Engineer: What surface does this antibody Fv cover on its target, a single-stranded DNA-binding protein from Alphaproteobacteria?

Target: MKDSAQAQIYGTMAKDLEIHNDLNGKVYGVATITVNKAVGYDPDTGEEIFEPRWFKIHITDESLLDFYKPLLHKDKKAIFIGELDIIQSCMDDSLAQVIIKVNNPLGIALMPKAPNN

Starting binder: VH: DVQLQESGPSLVKPSQTLSLTCSVTGDSIIIDSWSWIRKFPGNRLEYMGYVEPFGGPQYNPSLKSRISITRDTSKNQYYLDLNSVTTEDTATYYCANFSFDYWGQGTLVTVSA VL: DIVLTQSPATLSVTPGNSVSLSCRASQSIKQLLHWYQQKSHESPRLLIKYALERESGIPSRFRGRGRGTRFRLSINSVETEDFGMYFCQQSDDNTYTFGGGTKLEIK

In silico complex, binder last:
Amino acid sequence: MKDSAQAQIYGTMAKDLEIHNDLNGKVYGVATITVNKAVGYDPDTGEEIFEPRWFKIHITDESLLDFYKPLLHKDKKAIFIGELDIIQSCMDDSLAQVIIKVNNPLGIALMPKAPNN
Amino acid sequence: DVQLQESGPSLVKPSQTLSLTCSVTGDSIIIDSWSWIRKFPGNRLEYMGYVEPFGGPQYNPSLKSRISITRDTSKNQYYLDLNSVTTEDTATYYCANFSFDYWGQGTLVTVSA
Amino acid sequence: DIVLTQSPATLSVTPGNSVSLSCRASQSIKQLLHWYQQKSHESPRLLIKYALERESGIPSRFRGRGRGTRFRLSINSVETEDFGMYFCQQSDDNTYTFGGGTKLEIK
């Protein structure tokens, strides 16, 4: 059995899909997904309180990226399933960044947005 | 709501570095990317690049050798450095968010001896 | 590189008449085309995203259409506040190119 790490993220595009280049000039896509985490209740109204969490998705397959460029824009709901990875910051910092790498068509699906948007 | 304001010198001599600051106030800016765009005399717009709060910059390939976009997230400020300017870099410089639905007022920078 | 060609360069119109502005891409950019208005001494204002989607607060007299390489912005019954520059812009690649602009002016 090979070592593996996978993650599934369901949420809302926080901004439009970004087009980036790696150090070799290869094009890849970056999606930023908001996942709203329930953190409590408002004591006055009883309504649930949410806090956003942001996750980065890298789309490295060219065909998949071309297919999703016109589809993955702000406020779209989507599911991403891919390899969970930790990469070093490109800013020469000591910081590490968690990403989900998706390069398989089965790792992306768009979901209908709620009618009251 | 988000508000953006450019600041910096209005006159720069050829061969120097043009340095501008974009100050951002308002809504949470943690997740947005911030861009620099310039408008030349004759009304031509050029996208220059952007920077993410949590990642490195991305540049228009046509400017890659001369441009640097950096940030100070504690101040909500984003910076443009354009090296080795010539009179052809005379333009109005704008900062904007990545989706270009919030723009600063713009600042005219003249490159002249 | 993706080049966006806007035509005409200048369009003179009497208020109340309708106009159509053209943007042509050098290669297919799907629907990844956006329209901006810039009035004199103001910053650009986003009008239309993804070829067809009007931004919040933009009057219904502004209508975008097109896909692939040919796009148009229509303005029905032009009003005096509509005069200024109009730019198209693509987001299909990382150059995020703007068109050369169309100046809409009073006849």
């Amino acid at each position: 059995m090979k070592d593996s790490a996978q993650a599934q993220i369901y949420g809302t595009m926080a901004k439009d899909l970004e087009i980036h280049n790696d150090l070799n000039g290869k094009v890849y896509g970056v999606a930023t997904i908001t996942v709203n985490k329930a953190v409590g209740y408002d004591p006055d109204t009883g309504e649930e309180i949410f806090e956003p969490r942001w996750f980065k998705i890298h789309i490295t397959d060219e065909s998949l990226l071309d297919f999703y460029k016109p589809l993955l824009h702000k406020d779209k709901k989507a599911i991403f399933i891919g390899e969970l990875d930790i990469i070093q910051s490109c800013m020469d910092d000591s910081l590490a960044q968690v990403i989900i790498k998706v390069n398989n068509p089965l790792g992306i699906a768009l979901m209908p947005k709620a009618p009251n948007n | 709501d988000v508000q953006l304001q450019e600041s910096g010198p209005s006159l720069v001599k050829p061969s120097q570095t043009l340095s501008l600051t974009c100050s951002v106030t308002g809504d949470s800016i943690i997740i947005d990317s911030w861009s620099w765009i310039r408008k030349f005399p004759g009304n031509r717009l050029e996208y220059m690049g952007y920077v993410e709060p949590f990642g490195g910059p991305q540049y228009n390939p046509s400017l890659k050798s001369r441009i640097s976009i950096t940030r100070d997230t504690s101040k909500n400020q984003y910076y443009l450095d354009l090296n080795s300017v010539t009179t052809e870099d005379t333009a109005t410089y704008y900062c904007a968010n990545f989706s270009f639905d919030y723009w600063g007022q713009g600042t005219l920078v003249t490159v002249s001896a | 590189d993706i080049v966006l060609t806007q035509s005409p360069a200048t369009l003179s119109v009497t208020p109340g008449n309708s106009v159509s502005l053209s943007c042509r891409a050098s290669q297919s950019i799907k629907q990844l085309l956006h329209w901006y208005q810039q009035k004199s001494h103001e910053s650009p204002r986003l009008l239309i995203k993804y070829a067809l989607e009007r931004e919040s607060g933009i009057p219904s007299r502004f209508r975008g259409r097109g896909r692939g390489t040919r796009f148009r912005l229509s303005i029905n019954s032009v009003e005096t506040e509509d005069f200024g520059m109009y730019f198209c812009q693509q987001s299909d690649d990382n150059t995020y190119t703007f068109g050369g602009g169309t100046k809409l002016e009073i006849k």

Analyst: With each chain numbered sequentially, the heavy chain starts over the target's E18–N21 strand, K15, W54 and K56. The light chain reaches that strand too, plus loop residues D16 and H73 and helical K69 and P70. All structures and binding changes here are computed predictions, not measurements. Each variant is compared with the reference, the best design so far.

Engineer: Heavy-chain E52 bonds to target H20 and K56, close to the like-charged E18. Heavy-chain Q58 contacts H20 and N21. Good or bad for predicted binding: E52D with Q58S?

Analyst: Bad, by prediction, and no reliable pose emerges. The shorter side chains may not reach their partners.

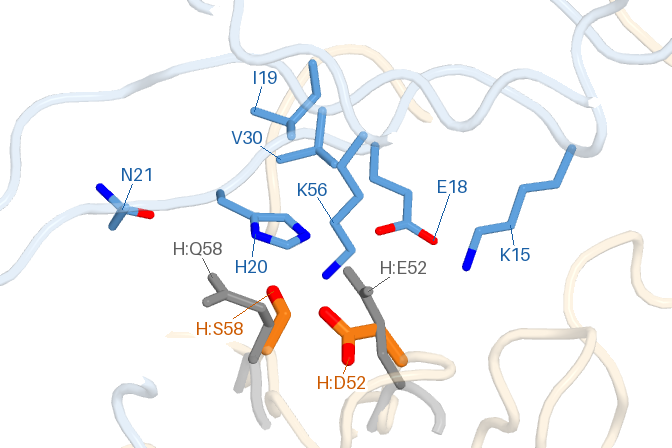
Heavy-chain E52D and Q58S overlaid on the earlier pose near target E18, H20, N21 and K56, with old side chains gray, new ones orange and target residues blue. The close-ups each come from a single predicted structure, whose polar contacts are dashed; the discussion ignores those that don't recur across predictions.

Engineer: Heavy-chain S99 grazes target D16, and light-chain D92 holds K69 by a salt bridge and a backbone hydrogen bond. Is modelled binding diminished with S99R plus D92E?

Analyst: Yes, predicted binding is diminished. The pose is uncertain, so I can't trace the cause to either mutation.

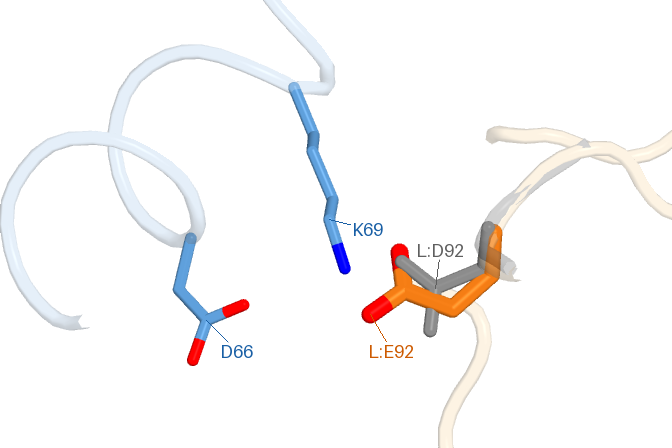
Light-chain D92E overlaid on the earlier pose, with target D66 and K69.

Engineer: Heavy-chain G55, in CDR-H2, brushes target K56 and M91. Light-chain Y50 hydrogen-bonds to D16 and lies against H73. Is the variant with G55T and Y50R predicted to bind weaker than the reference, or stronger?

Analyst: Much stronger, by prediction, and this becomes the reference. T55 rests on D22, while R50 keeps H73 and salt-bridges D16, a plausible benefit of matching charges. The pose also shifts: heavy-chain I31 and S33 lose their bonds to K15, and CDR-H2 gains target I87, S89 and M91. Neither mutation can take sole credit.

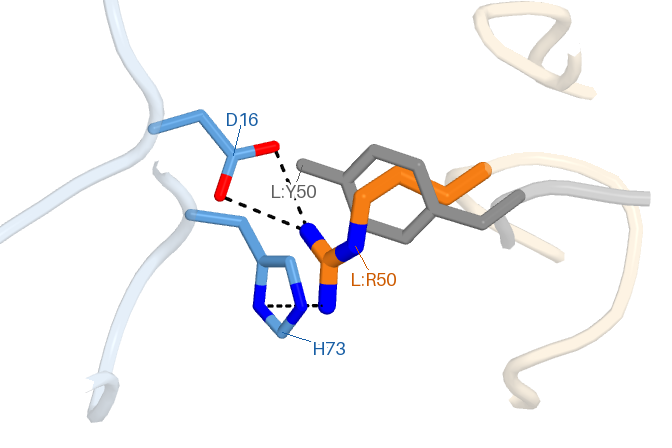
Light-chain Y50R with target D16 and H73.

Engineer: Neither heavy-chain I31 nor light-chain E53 now has a steady target contact. Gain, loss or no change from I31F with E53D?

Analyst: A predicted gain, and both carry forward. F31 packs against target L95, while D53 stays out of contact. The larger ring probably reaches a hydrophobic partner that isoleucine misses, though that mutation isn't isolated.

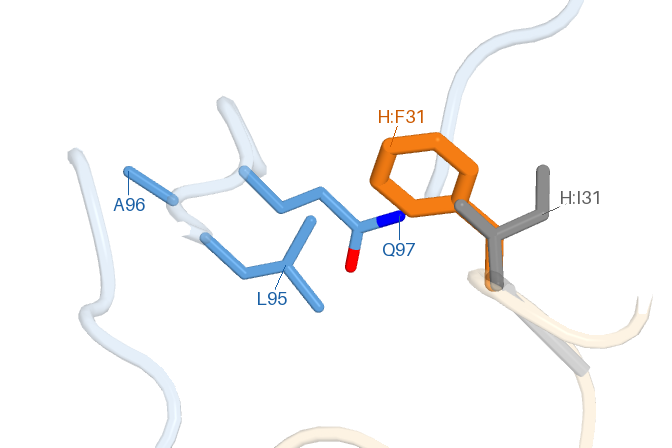
Heavy-chain I31F with target L95, A96 and Q97.

Engineer: Light-chain framework residue K49 salt-bridges target D16. Is K49R an upgrade?

Analyst: No, it's a sideways move in the prediction, so K49 stays. Arginine hardly meets D16; perhaps neighboring R50 makes that bridge dispensable.

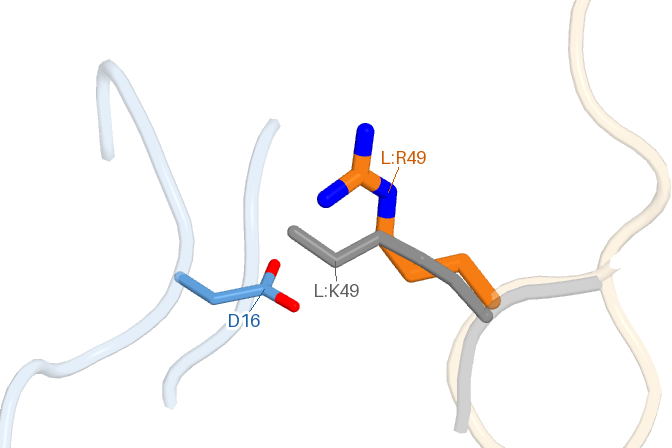
Light-chain K49R with target D16.

Engineer: Heavy-chain P53 hydrogen-bonds through its backbone to target S89, and light-chain L32 leans on K69. Does P53V with L32V hurt or help?

Analyst: It hurts predicted binding badly. V53 keeps the bond, but V32 only skims K69 and P70. Heavy-chain I30 and F31 lose L95, and heavy-chain D32 comes near the like-charged E18. Losing proline's rigidity or leucine's reach could be responsible.

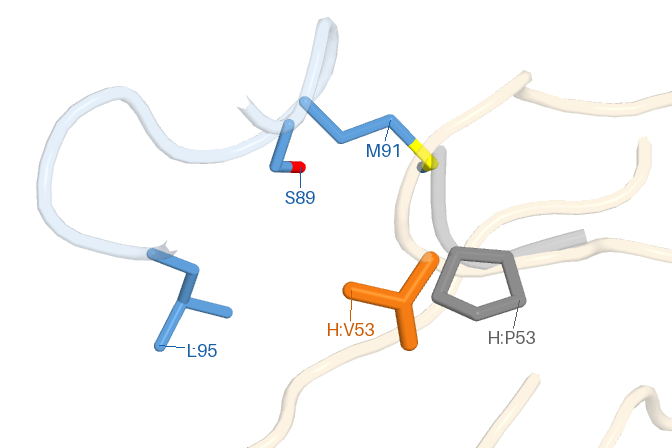
Heavy-chain P53V with target S89, M91 and L95.

Engineer: Heavy-chain S33 grazes target H20. Heavy-chain F54 nestles among I87, Q88, S89, L95, A96 and Q97, pairing backbones with C90. Good or bad: S33Q with F54L?

Analyst: Very bad, in the prediction, with no dependable pose. Leucine may underfill that patch, or glutamine may crowd the strand.

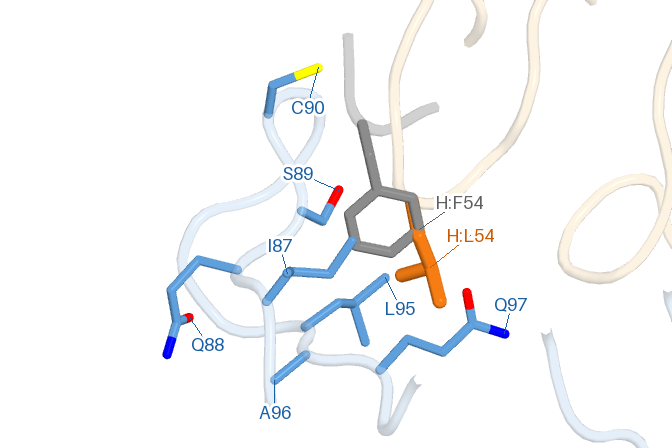
Heavy-chain F54L with target I87–C90 and L95–Q97.

Engineer: Light-chain D93 only brushes target I19. Is D93N expected to diminish binding?

Analyst: No, predicted binding is about the same, and the reference stands. N93 has no steady contact and light-chain Y96 stops packing against I19, so this peripheral charge seems to matter little.

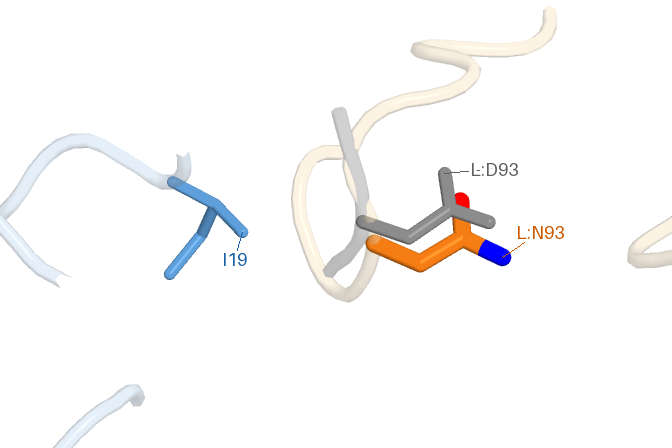
Light-chain D93N with target I19.

Engineer: Heavy-chain D32 salt-bridges target K15 and K56, while heavy-chain E52 now just skims H20, Y28 and M91. Is predicted binding weaker or stronger with D32E and E52K?

Analyst: Far weaker, as modelled, and the pose is unresolved. A longer acid might misplace the bridges, or the new lysine might be repelled by the target's lysines.

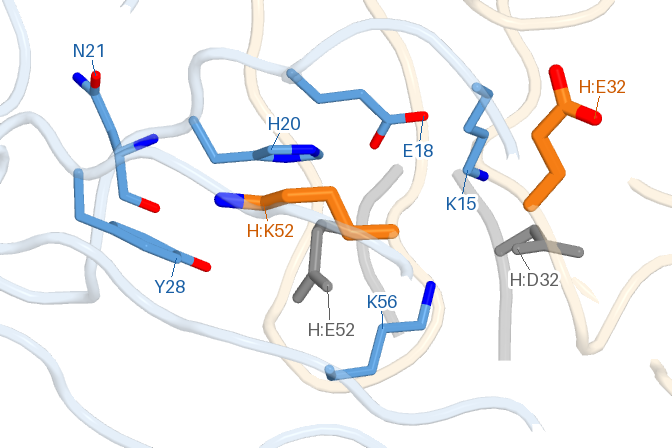
Heavy-chain D32E and E52K overlaid on the earlier pose, with target K15, E18, H20, Y28 and K56.

Engineer: Heavy-chain E52 has those same light contacts, and light-chain D93 brushes target I19. Gain, loss or no change from E52F with D93P?

Analyst: A large predicted loss, again without a trustworthy pose. The ring may be too bulky, or proline may distort CDR-L3.

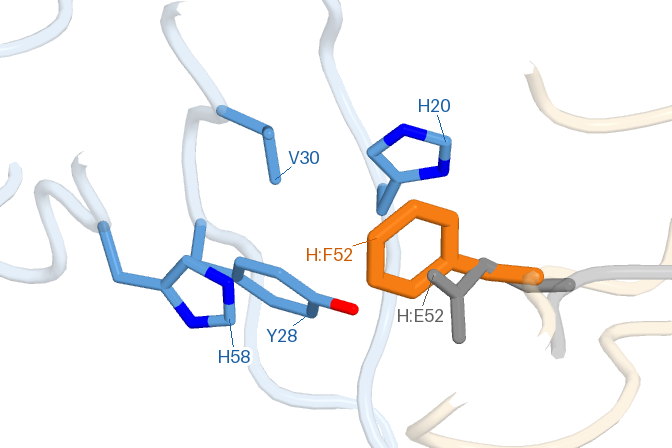
Heavy-chain E52F with target H20, Y28, V30 and H58.

Engineer: Heavy-chain Q58 now rests against target N21, with heavy-chain E52 still skimming H20, Y28 and M91. Is E52D with Q58S an upgrade on this reference?

Analyst: Yes, a predicted upgrade, and both are kept. S58 hydrogen-bonds to N21 and D52 stays marginal, although some heavy-chain packing on M91 and Q88 goes. This pair sets the starting design back, but in the shifted pose E52 has no K56 bridge to lose, which may explain the reversal.

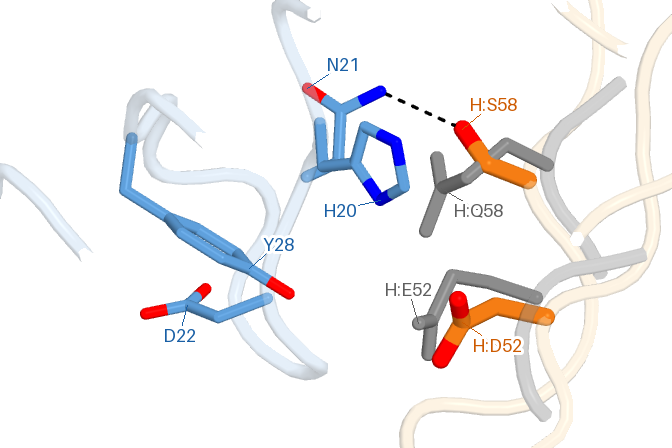
Heavy-chain E52D and Q58S with target H20, N21, D22 and Y28.

Engineer: Heavy-chain S33 grazes target H20, and F98 in CDR-H3 lies across E18 and H20. Does S33F with F98A hurt or help?

Analyst: It hurts greatly, as modelled. F33 picks up H20, but A98 scarcely reaches E18, and heavy-chain I30 and F31 lose L95. A ring at 33 apparently can't replace the one at 98, and may itself disturb the fit.

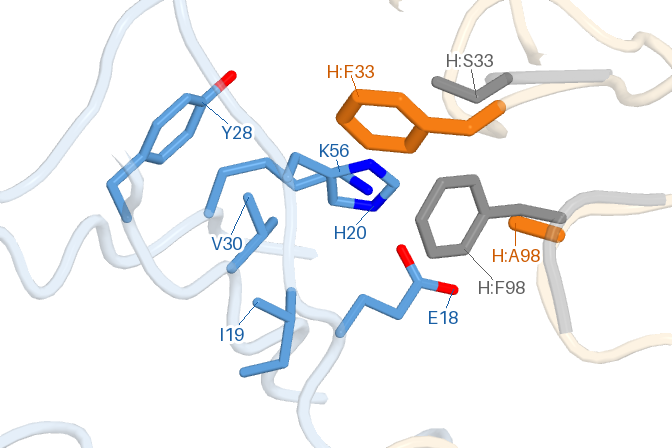
Heavy-chain S33F and F98A with target E18, H20, Y28 and K56.

Engineer: Heavy-chain F54 occupies the target patch around I87 and L95, and heavy-chain F98 covers E18 and H20. Good or bad: F54W with F98T?

Analyst: Very bad for predicted binding. W54 preserves the contacts and adds a hydrogen bond to Q97, whereas T98 has no steady contact. That points to the missing ring at 98, without clearing tryptophan.

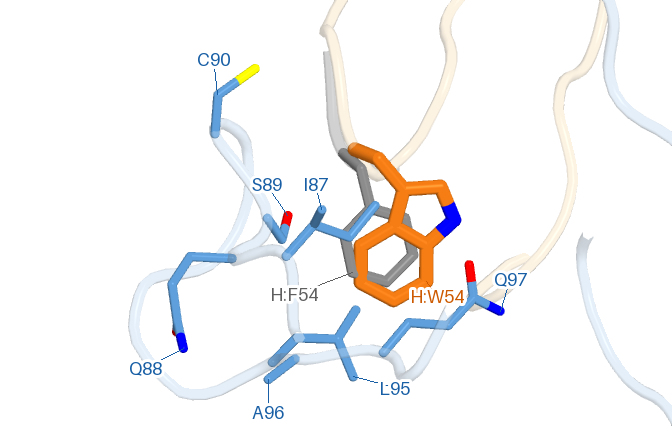
Heavy-chain F54W with target I87–C90 and L95–Q97.

Engineer: Heavy-chain F100, in CDR-H3, makes no steady target contact. Is computed binding diminished by F100L?

Analyst: No, it is predicted to be enhanced, giving a new reference. L100 makes no steady contact either. Light-chain N94 trades target V27 for packing and a hydrogen bond with I19, while light-chain Y96 loses its bond there. The effect is presumably indirect; the contacts don't settle why.

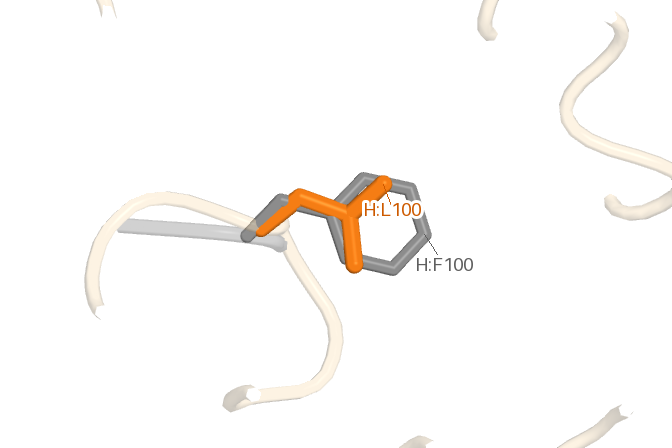
Heavy-chain F100L, with no target residue close enough to draw.

Engineer: Heavy-chain T55 hydrogen-bonds to the backbone of target N21, and heavy-chain F98 still covers E18 and H20. Is binding expected to be weaker or stronger with T55E and F98R?

Analyst: Weaker, by prediction. R98 keeps the packing and bonds to I19's backbone, but light-chain N94 loses its own bond there. E55 gives up N21 to lie against D22 and Y28, and placing an acid beside D22 may be costly.

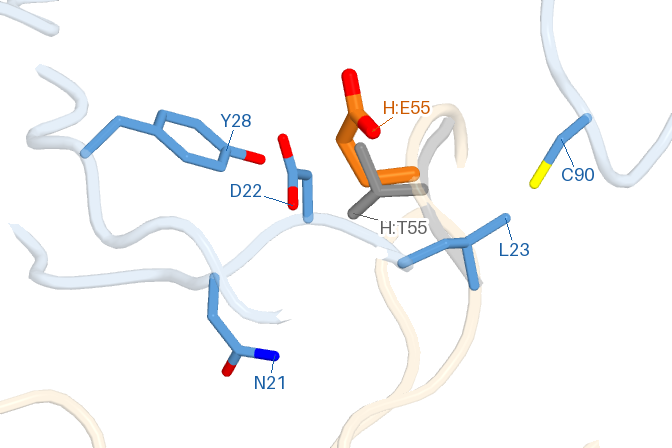
Heavy-chain T55E with target N21, D22 and Y28.

Engineer: Heavy-chain F31 packs against target L95, and light-chain L32 against K69. Gain, loss or no change from F31L with L32F?

Analyst: A predicted loss. L31 hardly reaches L95. F32 contacts K69 and P70, but light-chain K30 loses P70 and its salt bridge to D66. Either the smaller residue at 31 or crowding at the helix could account for it.

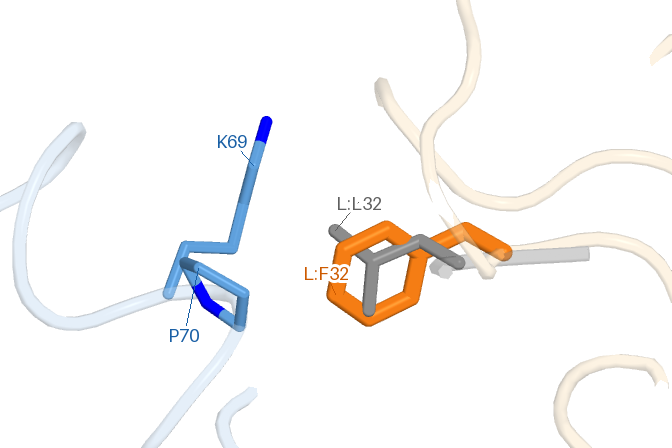
Light-chain L32F with target K69 and P70.

Engineer: Light-chain D92 has its salt bridge and backbone bond to target K69, but sits near the like-charged D66. Is D92Y an upgrade?

Analyst: No, another sideways move by prediction, so D92 stays. Tyrosine keeps the backbone bond, packs against K69 and hydrogen-bonds to D66. Those contacts and the relieved repulsion probably offset the lost bridge.

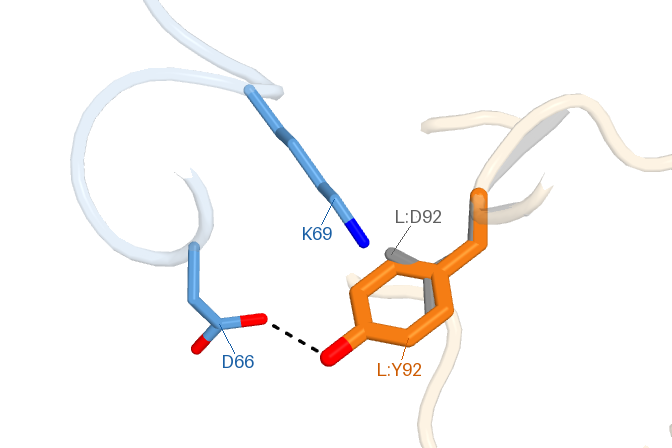
Light-chain D92Y with target D66 and K69.

Engineer: Which design is best overall?

Analyst: The one carrying heavy-chain I31F, E52D, G55T, Q58S and F100L with light-chain Y50R and E53D. It is predicted to bind far better than the start, with a confidently modelled interface.

Final binder: VH: DVQLQESGPSLVKPSQTLSLTCSVTGDSIIFDSWSWIRKFPGNRLEYMGYVDPFTGPSYNPSLKSRISITRDTSKNQYYLDLNSVTTEDTATYYCANFSLDYWGQGTLVTVSA VL: DIVLTQSPATLSVTPGNSVSLSCRASQSIKQLLHWYQQKSHESPRLLIKRALDRESGIPSRFRGRGRGTRFRLSINSVETEDFGMYFCQQSDDNTYTFGGGTKLEIK

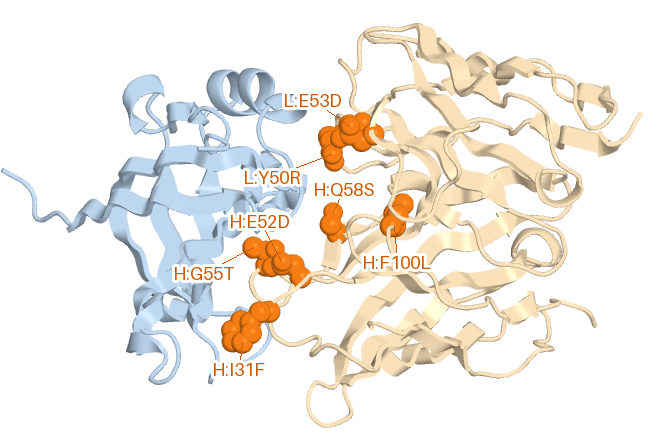
The whole final complex, with the target pale blue, the binder pale orange and side chains that differ from the start as orange spheres.

Engineer: So what does this target want from a binder?

Analyst: The predictions favor aromatic rings at heavy-chain 31 against target L95, at 54 among I87, L95 and Q97, and at 98 over E18 and H20. They favor small polar residues at heavy-chain 55 and 58 for bonding to N21, and light-chain N94 along the same strand. Charges pair up: heavy-chain D32 with K15, light-chain R50 with D16, and light-chain K30 with D66. At K69, light-chain 32 suits leucine, and 92 accepts aspartate or tyrosine. Away from the target, leucine beats phenylalanine at heavy-chain 100.

The predictions argue against shrinking those three rings, enlarging heavy-chain 33, putting lysine or phenylalanine at heavy-chain 52, or setting an acid beside target D22. These warnings come from paired mutations, so each is tentative, and a mutation's worth can change when the pose shifts.